The target is a putative tick transposon protein from Ixodidae.

Target sequence: MTMFNEITKHYKLQRRVYSPPHHKLNRAQSVQWRQLQTKSYRNLALLHAMYPEIYATAQCKDCKARASLEHILWECQVLNHSNENAASTDSLRARWLAVLLSSVLDDQLWAIQRAEEAARRQDLLADT

Starting antibody Fv, with heavy chain (HC) and light chain (LC) each numbered sequentially: VH: EVQLVESGGGLVQPGGSLRLSCAASGFDLSDTYIHWVRQAPGKGLEWVASINSYYGYISYADSVKGRFTISADTSKNTAYLQMNSLRAEDTAVYYCARRQPIPIDYWGQGTLVTVSS VL: DIQMTQSPSSLSASVGDRVTITCRASQSIDDNLAWYQQKPGKAPKLLIYSADDLESGVPSRFSGSRSGTDFTLTISSLQPEDFATYYCQQNYSEPLTFGQGTKVEIK

Modelled complex:
Amino acid sequence: MTMFNEITKHYKLQRRVYSPPHHKLNRAQSVQWRQLQTKSYRNLALLHAMYPEIYATAQCKDCKARASLEHILWECQVLNHSNENAASTDSLRARWLAVLLSSVLDDQLWAIQRAEEAARRQDLLADT
Amino acid sequence: EVQLVESGGGLVQPGGSLRLSCAASGFDLSDTYIHWVRQAPGKGLEWVASINSYYGYISYADSVKGRFTISADTSKNTAYLQMNSLRAEDTAVYYCARRQPIPIDYWGQGTLVTVSS
Amino acid sequence: DIQMTQSPSSLSASVGDRVTITCRASQSIDDNLAWYQQKPGKAPKLLIYSADDLESGVPSRFSGSRSGTDFTLTISSLQPEDFATYYCQQNYSEPLTFGQGTKVEIK
Repeated sequence: MTMFNEITKHYKLQRRVYSPPHHKLNRAQSVQWRQLQTKSYRNLALLHAMYPEIYATAQCKDCKARASLEHILWECQVLNHSNENAASTDSLRARWLAVLLSSVLDDQLWAIQRAEEAARRQDLLADT
Repeated sequence: EVQLVESGGGLVQPGGSLRLSCAASGFDLSDTYIHWVRQAPGKGLEWVASINSYYGYISYADSVKGRFTISADTSKNTAYLQMNSLRAEDTAVYYCARRQPIPIDYWGQGTLVTVSS
Repeated sequence: DIQMTQSPSSLSASVGDRVTITCRASQSIDDNLAWYQQKPGKAPKLLIYSADDLESGVPSRFSGSRSGTDFTLTISSLQPEDFATYYCQQNYSEPLTFGQGTKVEIK
């Protein structure tokens, strides 16, 4: 047992190996879960860096800041305001970090759905 | 404001059927899991079923598998619990509840189902 | 299935007392434990999530802690409105399971 349970909890959230995909996720969802944990889920900052001829800008389509994964998931007030109650950016960030450490199916599905919605608003995924 | 309102409870004979409704407001049903949790008179809480209506994931407690069906109509923002082949031990207050990461954070007021002759 | 063993099943205490309720999980659930308060005739109300995070609007006299698979809800100074039944609940894996409840009675 750690000497500082509260300190260790926060420290573990920052450095912990993330949970594997839940066994009820299908193969595509399992890939998406790992992409979220490794920050390789599709976003314009990544795609512009990798394929600038196809993705001409790294700018968020709604607010023009750099569209990193963190930006489209919880930093962009335009993208994320309509999807959650009036939670602060810090509150939404904390929820995402906790979810990415979760082994619970409900949490993993929430993350995958929110990422798909964010990517769709950036025209990186077709409408469902 | 988040609200969940259950309806459809009542008195039914053993072997009968009831359909419970859970009308959600203040959030989109497709953004969350909906759970049914029941409480027999004077007893504790028992999880019954869950649905993620966006991806179609559904789970049941062993005690209700094959008899109960959970569903959702996202156009009406309403979840349902179809209860067939009811038994006396199914007598309980049935709550619908929302789960957002991380906890179940909102509960309806419950609807009473009484199964007796 | 993860069993949640809650103790005591009931207790009586005076206003102002420190009350401690414990819940043990049959396997590791990390911090995936919530505490609920239920008053007679009412739906359960979330108090604590993730073992030690206080839900918004819940008085600060409520706190939670974890040691391994043992979880504790503490009421630092019991108030008359805290007469209720308390449940722990694991949300680590399906089927979601609750402790059997602790009824807190005011002397």

All structures and binding outcomes described here are computed predictions, not measurements.

Step 1 combines HC G26D, S30G and Y33W with LC Y92L. The variant is predicted to bind worse than the starting design, which remains the reference. In CDR-H1, HC W33 covers target D106 and L109 as the tyrosine did, HC G30 keeps the backbone hydrogen bond to target Q113, and HC D26 only grazes target E84. However, HC H35 loses its hydrogen bond to target D106, possibly because the bulkier neighboring ring disturbs it. LC L92 also makes weaker contact with target S103.

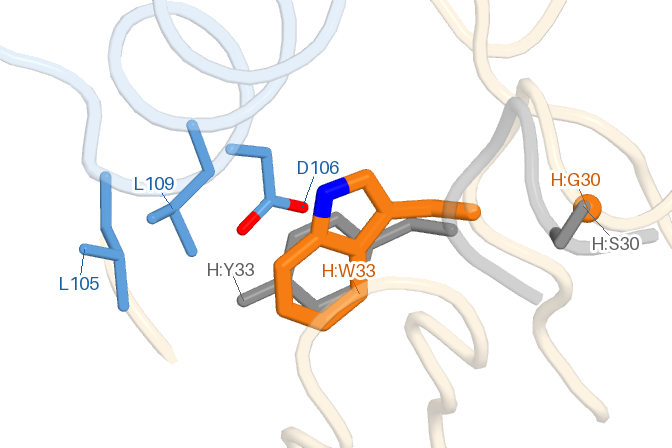
HC Y33W and S30G with target L105, D106 and L109, showing old side chains in gray, new ones in orange and target residues in blue. Dashes in these pictures mark polar contacts in a single prediction; the text goes by what most predictions agree on, which may be fewer bonds.

Step 2 introduces HC S30G and Y55Q with LC D52L. Predicted affinity falls far behind the reference, and no reliable complex emerges. In the reference, HC Y55 of CDR-H2 lies against target L109, Q113 and E116, and LC D52 forms a salt bridge with target K9. Glutamine lacks the broad ring and leucine lacks the charge, so either loss could contribute.

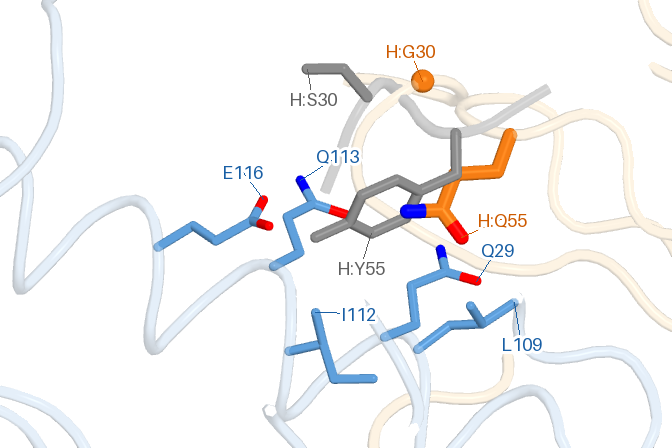
HC Y55Q and S30G with target Q29, L109, I112, Q113 and E116.

Step 3 tests HC D31Q and Y54F with LC N91W. These mutations severely compromise predicted affinity and leave the binding mode uncertain. Phenylalanine lacks the hydroxyl through which HC Y54 bonds to target R120, and tryptophan may crowd a site where LC N91 only brushes target V104. Removing the charge of HC D31, which bonds to target Q113 but sits near acidic E117, does not rescue the combination.

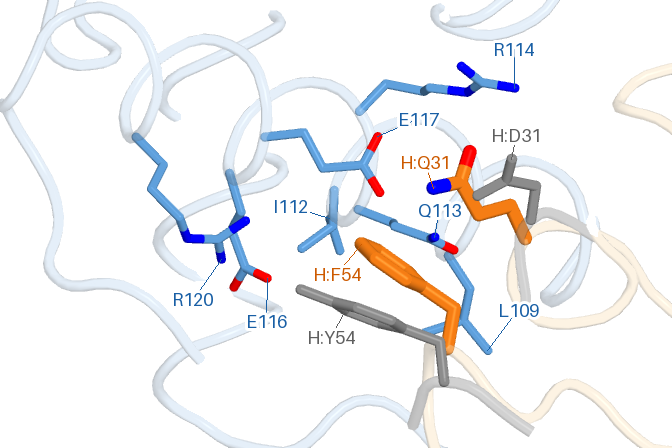
HC Y54F and D31Q overlaid on the earlier pose, with target Q113, R114, E116, E117 and R120.

Step 4 pairs HC I102L with LC L96R. The variant is predicted to bind better and becomes the reference. In CDR-H3, HC L102 preserves the hydrophobic contact with target A98 and V99. In CDR-L3, LC L96 had no stable contact, whereas arginine reaches target D106 and forms a salt bridge. This charge pairing is the likelier source of the gain, although neither mutation is tested alone.

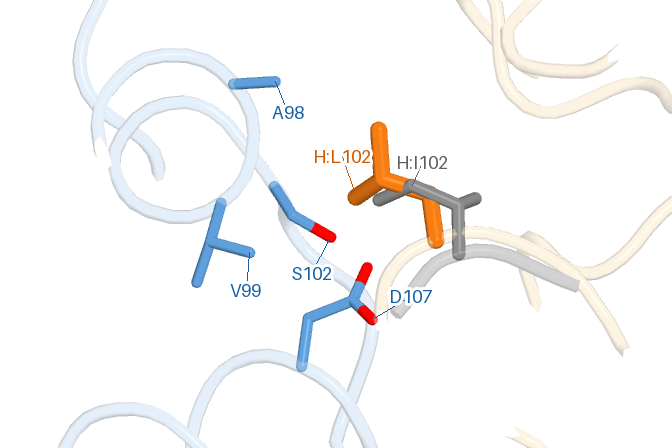
HC I102L with target A98, V99, S102 and D107.

Step 5 makes HC Y54M and Y106V. Modelled affinity comes out well behind the reference, with no dependable placement on the target. HC Y54 rests against target Q113, and flexible methionine may replace that flat surface poorly. HC Y106 has no persistent target contact in this reference, so the contacts do not explain any effect of the valine.

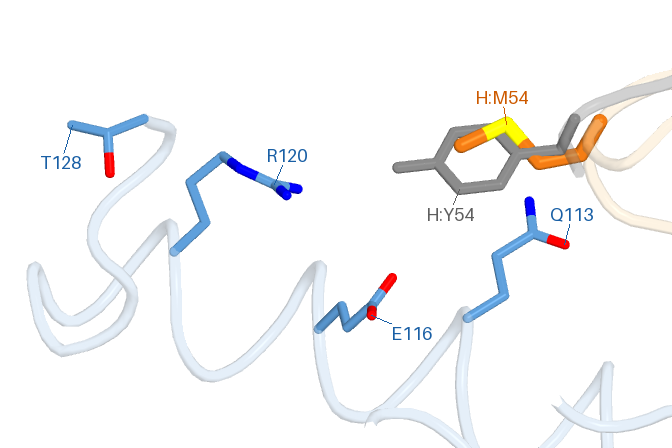
HC Y54M with target Q113, E116, R120 and T128.

Step 6 brings in HC Y55R and S59N. The pair sharply reduces expected affinity, and the complex cannot be modelled reliably. Arginine could in principle pair with target E116, to which HC Y55 hydrogen-bonds, but it gives up the ring that covers target L109 and Q113. HC S59 only skims target K24, so position 55 is the more plausible cause.

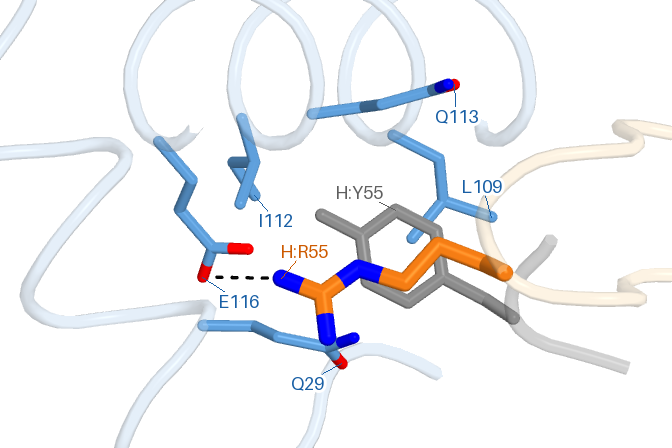
HC Y55R with target Q29, L109, I112, Q113 and E116.

Step 7 combines HC P101H with LC N32W. The variant is predicted to bind far worse and is dropped, having no well-defined pose. HC P101 nestles among target R95, V99, D107 and W110, and its backbone bonds to R95. Histidine may spoil both this fit and the loop shape that proline imposes. Tryptophan also adds considerable bulk where LC N32 lightly meets target S103 and V104.

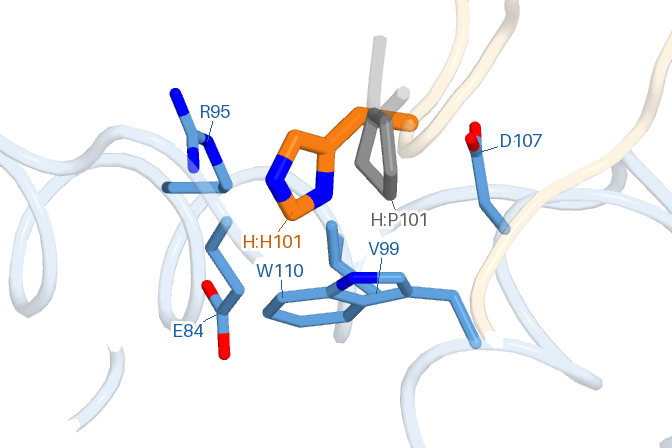
HC P101H overlaid on the earlier pose, with target R95, V99, D107 and W110.

Step 8 introduces HC Y33F and Y55F with LC N91E. Predicted affinity comes out ahead, making this the reference. HC F33 retains contact with target D106 and L109. HC F55 gives up the tyrosine's hydrogen bonds to target Q113 and E116, but still covers L109 and Q113 and adds I112, suggesting that the ring matters more than the hydroxyl. The pose shifts: LC E91 gains a backbone hydrogen bond with target H22, HC Y54 bonds to target E116, and HC R99 trades its salt bridge with target D106 for contact with V104. No single mutation can be credited.

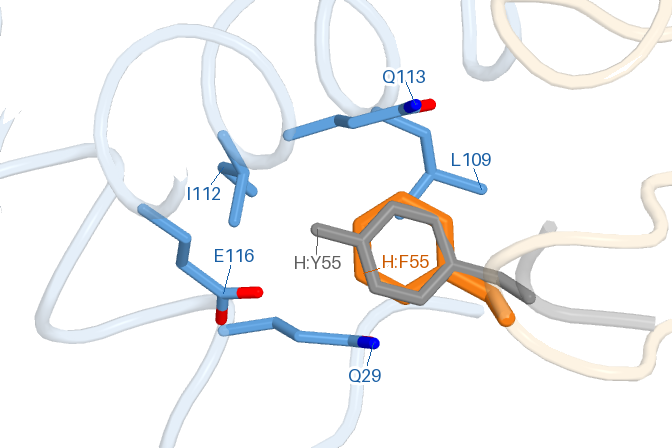
HC Y55F with target Q29, L109, I112, Q113 and E116.

Step 9 tests HC F55M and L102S with LC E91P and Y92R. Together they greatly weaken predicted binding, and the pose moves. HC M55 keeps target L109 and reaches Q29 but loses I112 and Q113. HC S102 abandons the leucine's contacts with target A94 and R95, merely grazing D107. LC P91 and R92 meet target V104 and S103, respectively, in place of backbone bonds to H22 and H23. HC Y54 and Y57 also lose hydrogen bonds to target R120 and Q29. The new contacts apparently cannot offset these losses.

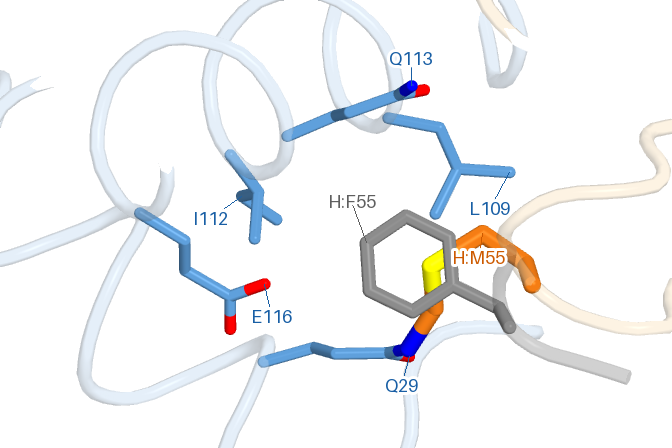
HC F55M with target Q29, L109, I112, Q113 and E116.

Step 10 pairs HC F55I with R99W. The variant is expected to bind much worse, and no trustworthy pose is found. Isoleucine is hydrophobic, but its branched shape may not span target L109, I112 and Q113 as the ring does. Replacing HC R99, which lies against target V104, also removes a positive charge near acidic target D106 and D107.

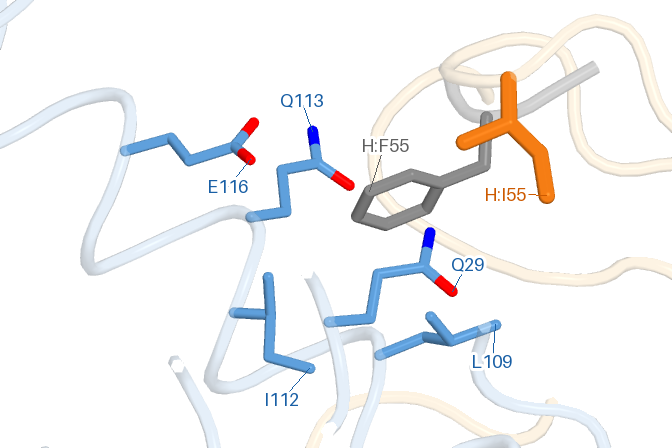
HC F55I overlaid on the earlier pose, with target L109, I112 and Q113.

Step 11 makes HC D31S, T32F, Q100G and P103A. Computed affinity exceeds that of the reference, and all four are carried forward. Where HC T32 only brushed target Q113, phenylalanine lies against N83 and W110, plausibly burying more surface. HC S31 loses the aspartate's bond to target Q113 and salt bridge with R114, but gains a backbone bond to R114 and avoids repulsion from E117. HC G100 relinquishes target W110, perhaps making room for HC F32, while HC A103 has no lasting contact. The pose shifts, returning HC R99 to target D106. The individual contributions remain unresolved.

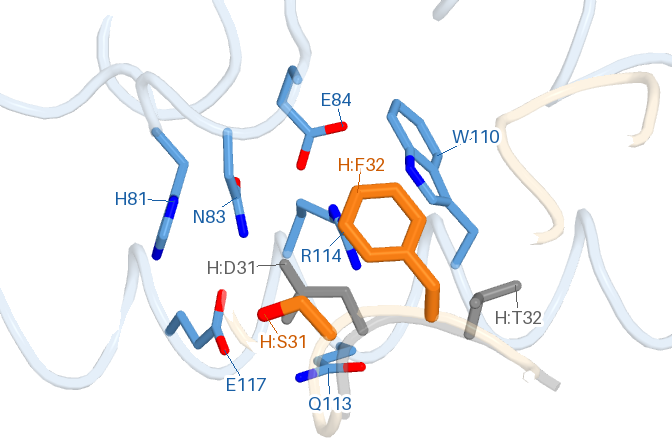
HC D31S and T32F with target N83, W110, Q113, R114 and E117.

Step 12 combines HC P101Y with LC S50L. These mutations lower predicted affinity, so the reference stands. HC Y101 contacts target R95 and V99 instead of W110, and HC Y106 loses a hydrogen bond to target N85. LC L50 gains only a glancing contact with target K12, while LC D53 picks up a salt bridge with target K9. As in step 7, the compact proline appears to suit this site better than a larger ring.

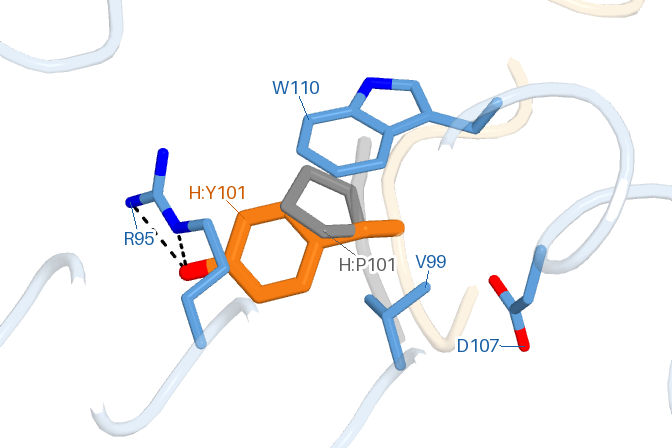
HC P101Y with target R95, V99, D107 and W110.

Step 13 introduces HC P101Q and L102D. The variant is predicted to bind far worse, with no credible complex. Both mutations put polar groups at nonpolar contacts: HC P101 against target W110, and HC L102 against target A98 and V99. Aspartate may additionally be repelled by target D107, to which the leucine's backbone bonds.

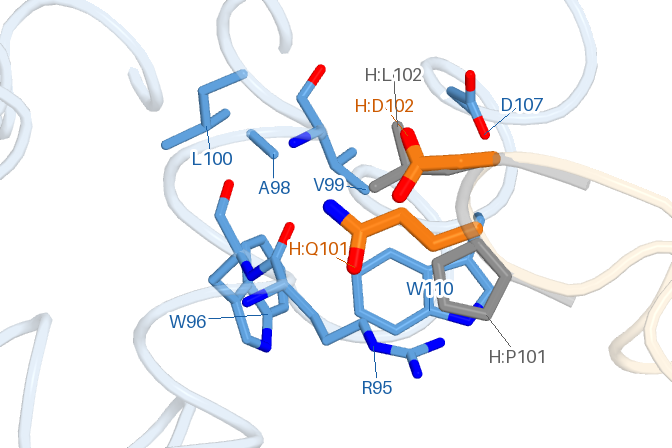
HC P101Q and L102D overlaid on the earlier pose, with target A98, V99, D107 and W110.

Step 14 tests HC F32N, Y57Q and L102Y. Predicted affinity trails the reference by a wide margin, and the pose is unresolved. Asparagine removes the HC F32 ring from target N83 and W110. Glutamine is unlikely to reproduce HC Y57, which lies along target K24, Q29 and L109 and bonds to Q29 and the K24 backbone. Tyrosine may be too large for the HC L102 site beside target A98 and V99.

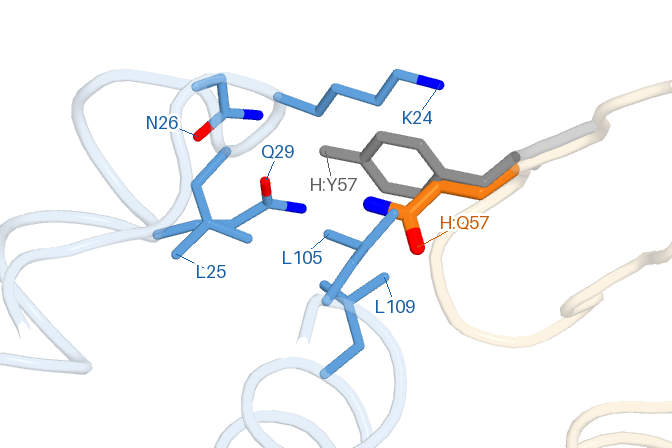
HC Y57Q overlaid on the earlier pose, with target K24, Q29, L105 and L109.

The best design is that of step 11, carrying HC D31S, T32F, Y33F, Y55F, Q100G, I102L and P103A with LC N91E and L96R. It is predicted to bind far better than the start, through a confidently modelled interface.

Final sequence: VH: EVQLVESGGGLVQPGGSLRLSCAASGFDLSSFFIHWVRQAPGKGLEWVASINSYFGYISYADSVKGRFTISADTSKNTAYLQMNSLRAEDTAVYYCARRGPLAIDYWGQGTLVTVSS VL: DIQMTQSPSSLSASVGDRVTITCRASQSIDDNLAWYQQKPGKAPKLLIYSADDLESGVPSRFSGSRSGTDFTLTISSLQPEDFATYYCQQEYSEPRTFGQGTKVEIK

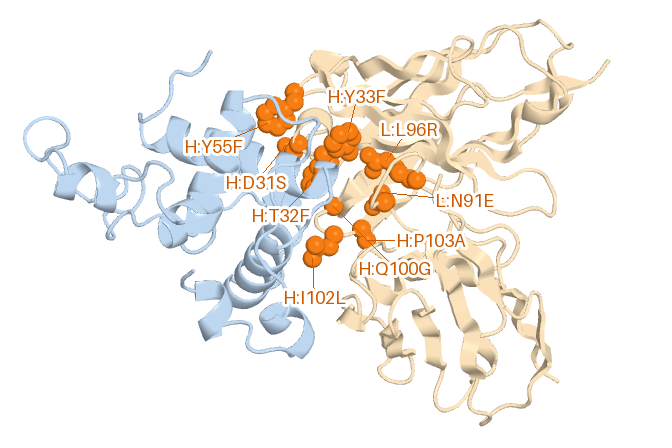
The final complex, with the target in pale blue, the binder in pale orange and side chains that differ from the start as orange spheres.

The predictions favor aromatic coverage of the target's helical surface from L105 to Q113, supplied by HC F32 at W110, HC F33 at L105 and L109, and HC F55 at L109, I112 and Q113. Tyrosine suits the edges, where HC Y54 bonds to target E116 and R120 and HC Y57 to target K24 and Q29. In CDR-H3, the preferred residues are proline at HC 101 against target W110 and a medium-sized aliphatic side chain at HC 102 against target A98 and V99.

Complementary charges complete the modelled interface. Target D106 pairs with LC R96 and HC R99, the latter also reaching D107, and hydrogen-bonds to HC H35. LC D31, E55 and E94 meet target R16, R95 and K24, respectively.

The predictions disfavor nonaromatic residues at HC 55, larger or polar replacements at HC 101 and 102, and loss of the tyrosines at HC 54 and 57. Tryptophan at HC 33 or 99, or at LC 32 or 91, likewise appears only in variants predicted to bind worse. Because every step changes several residues, these preferences are inferences from combinations.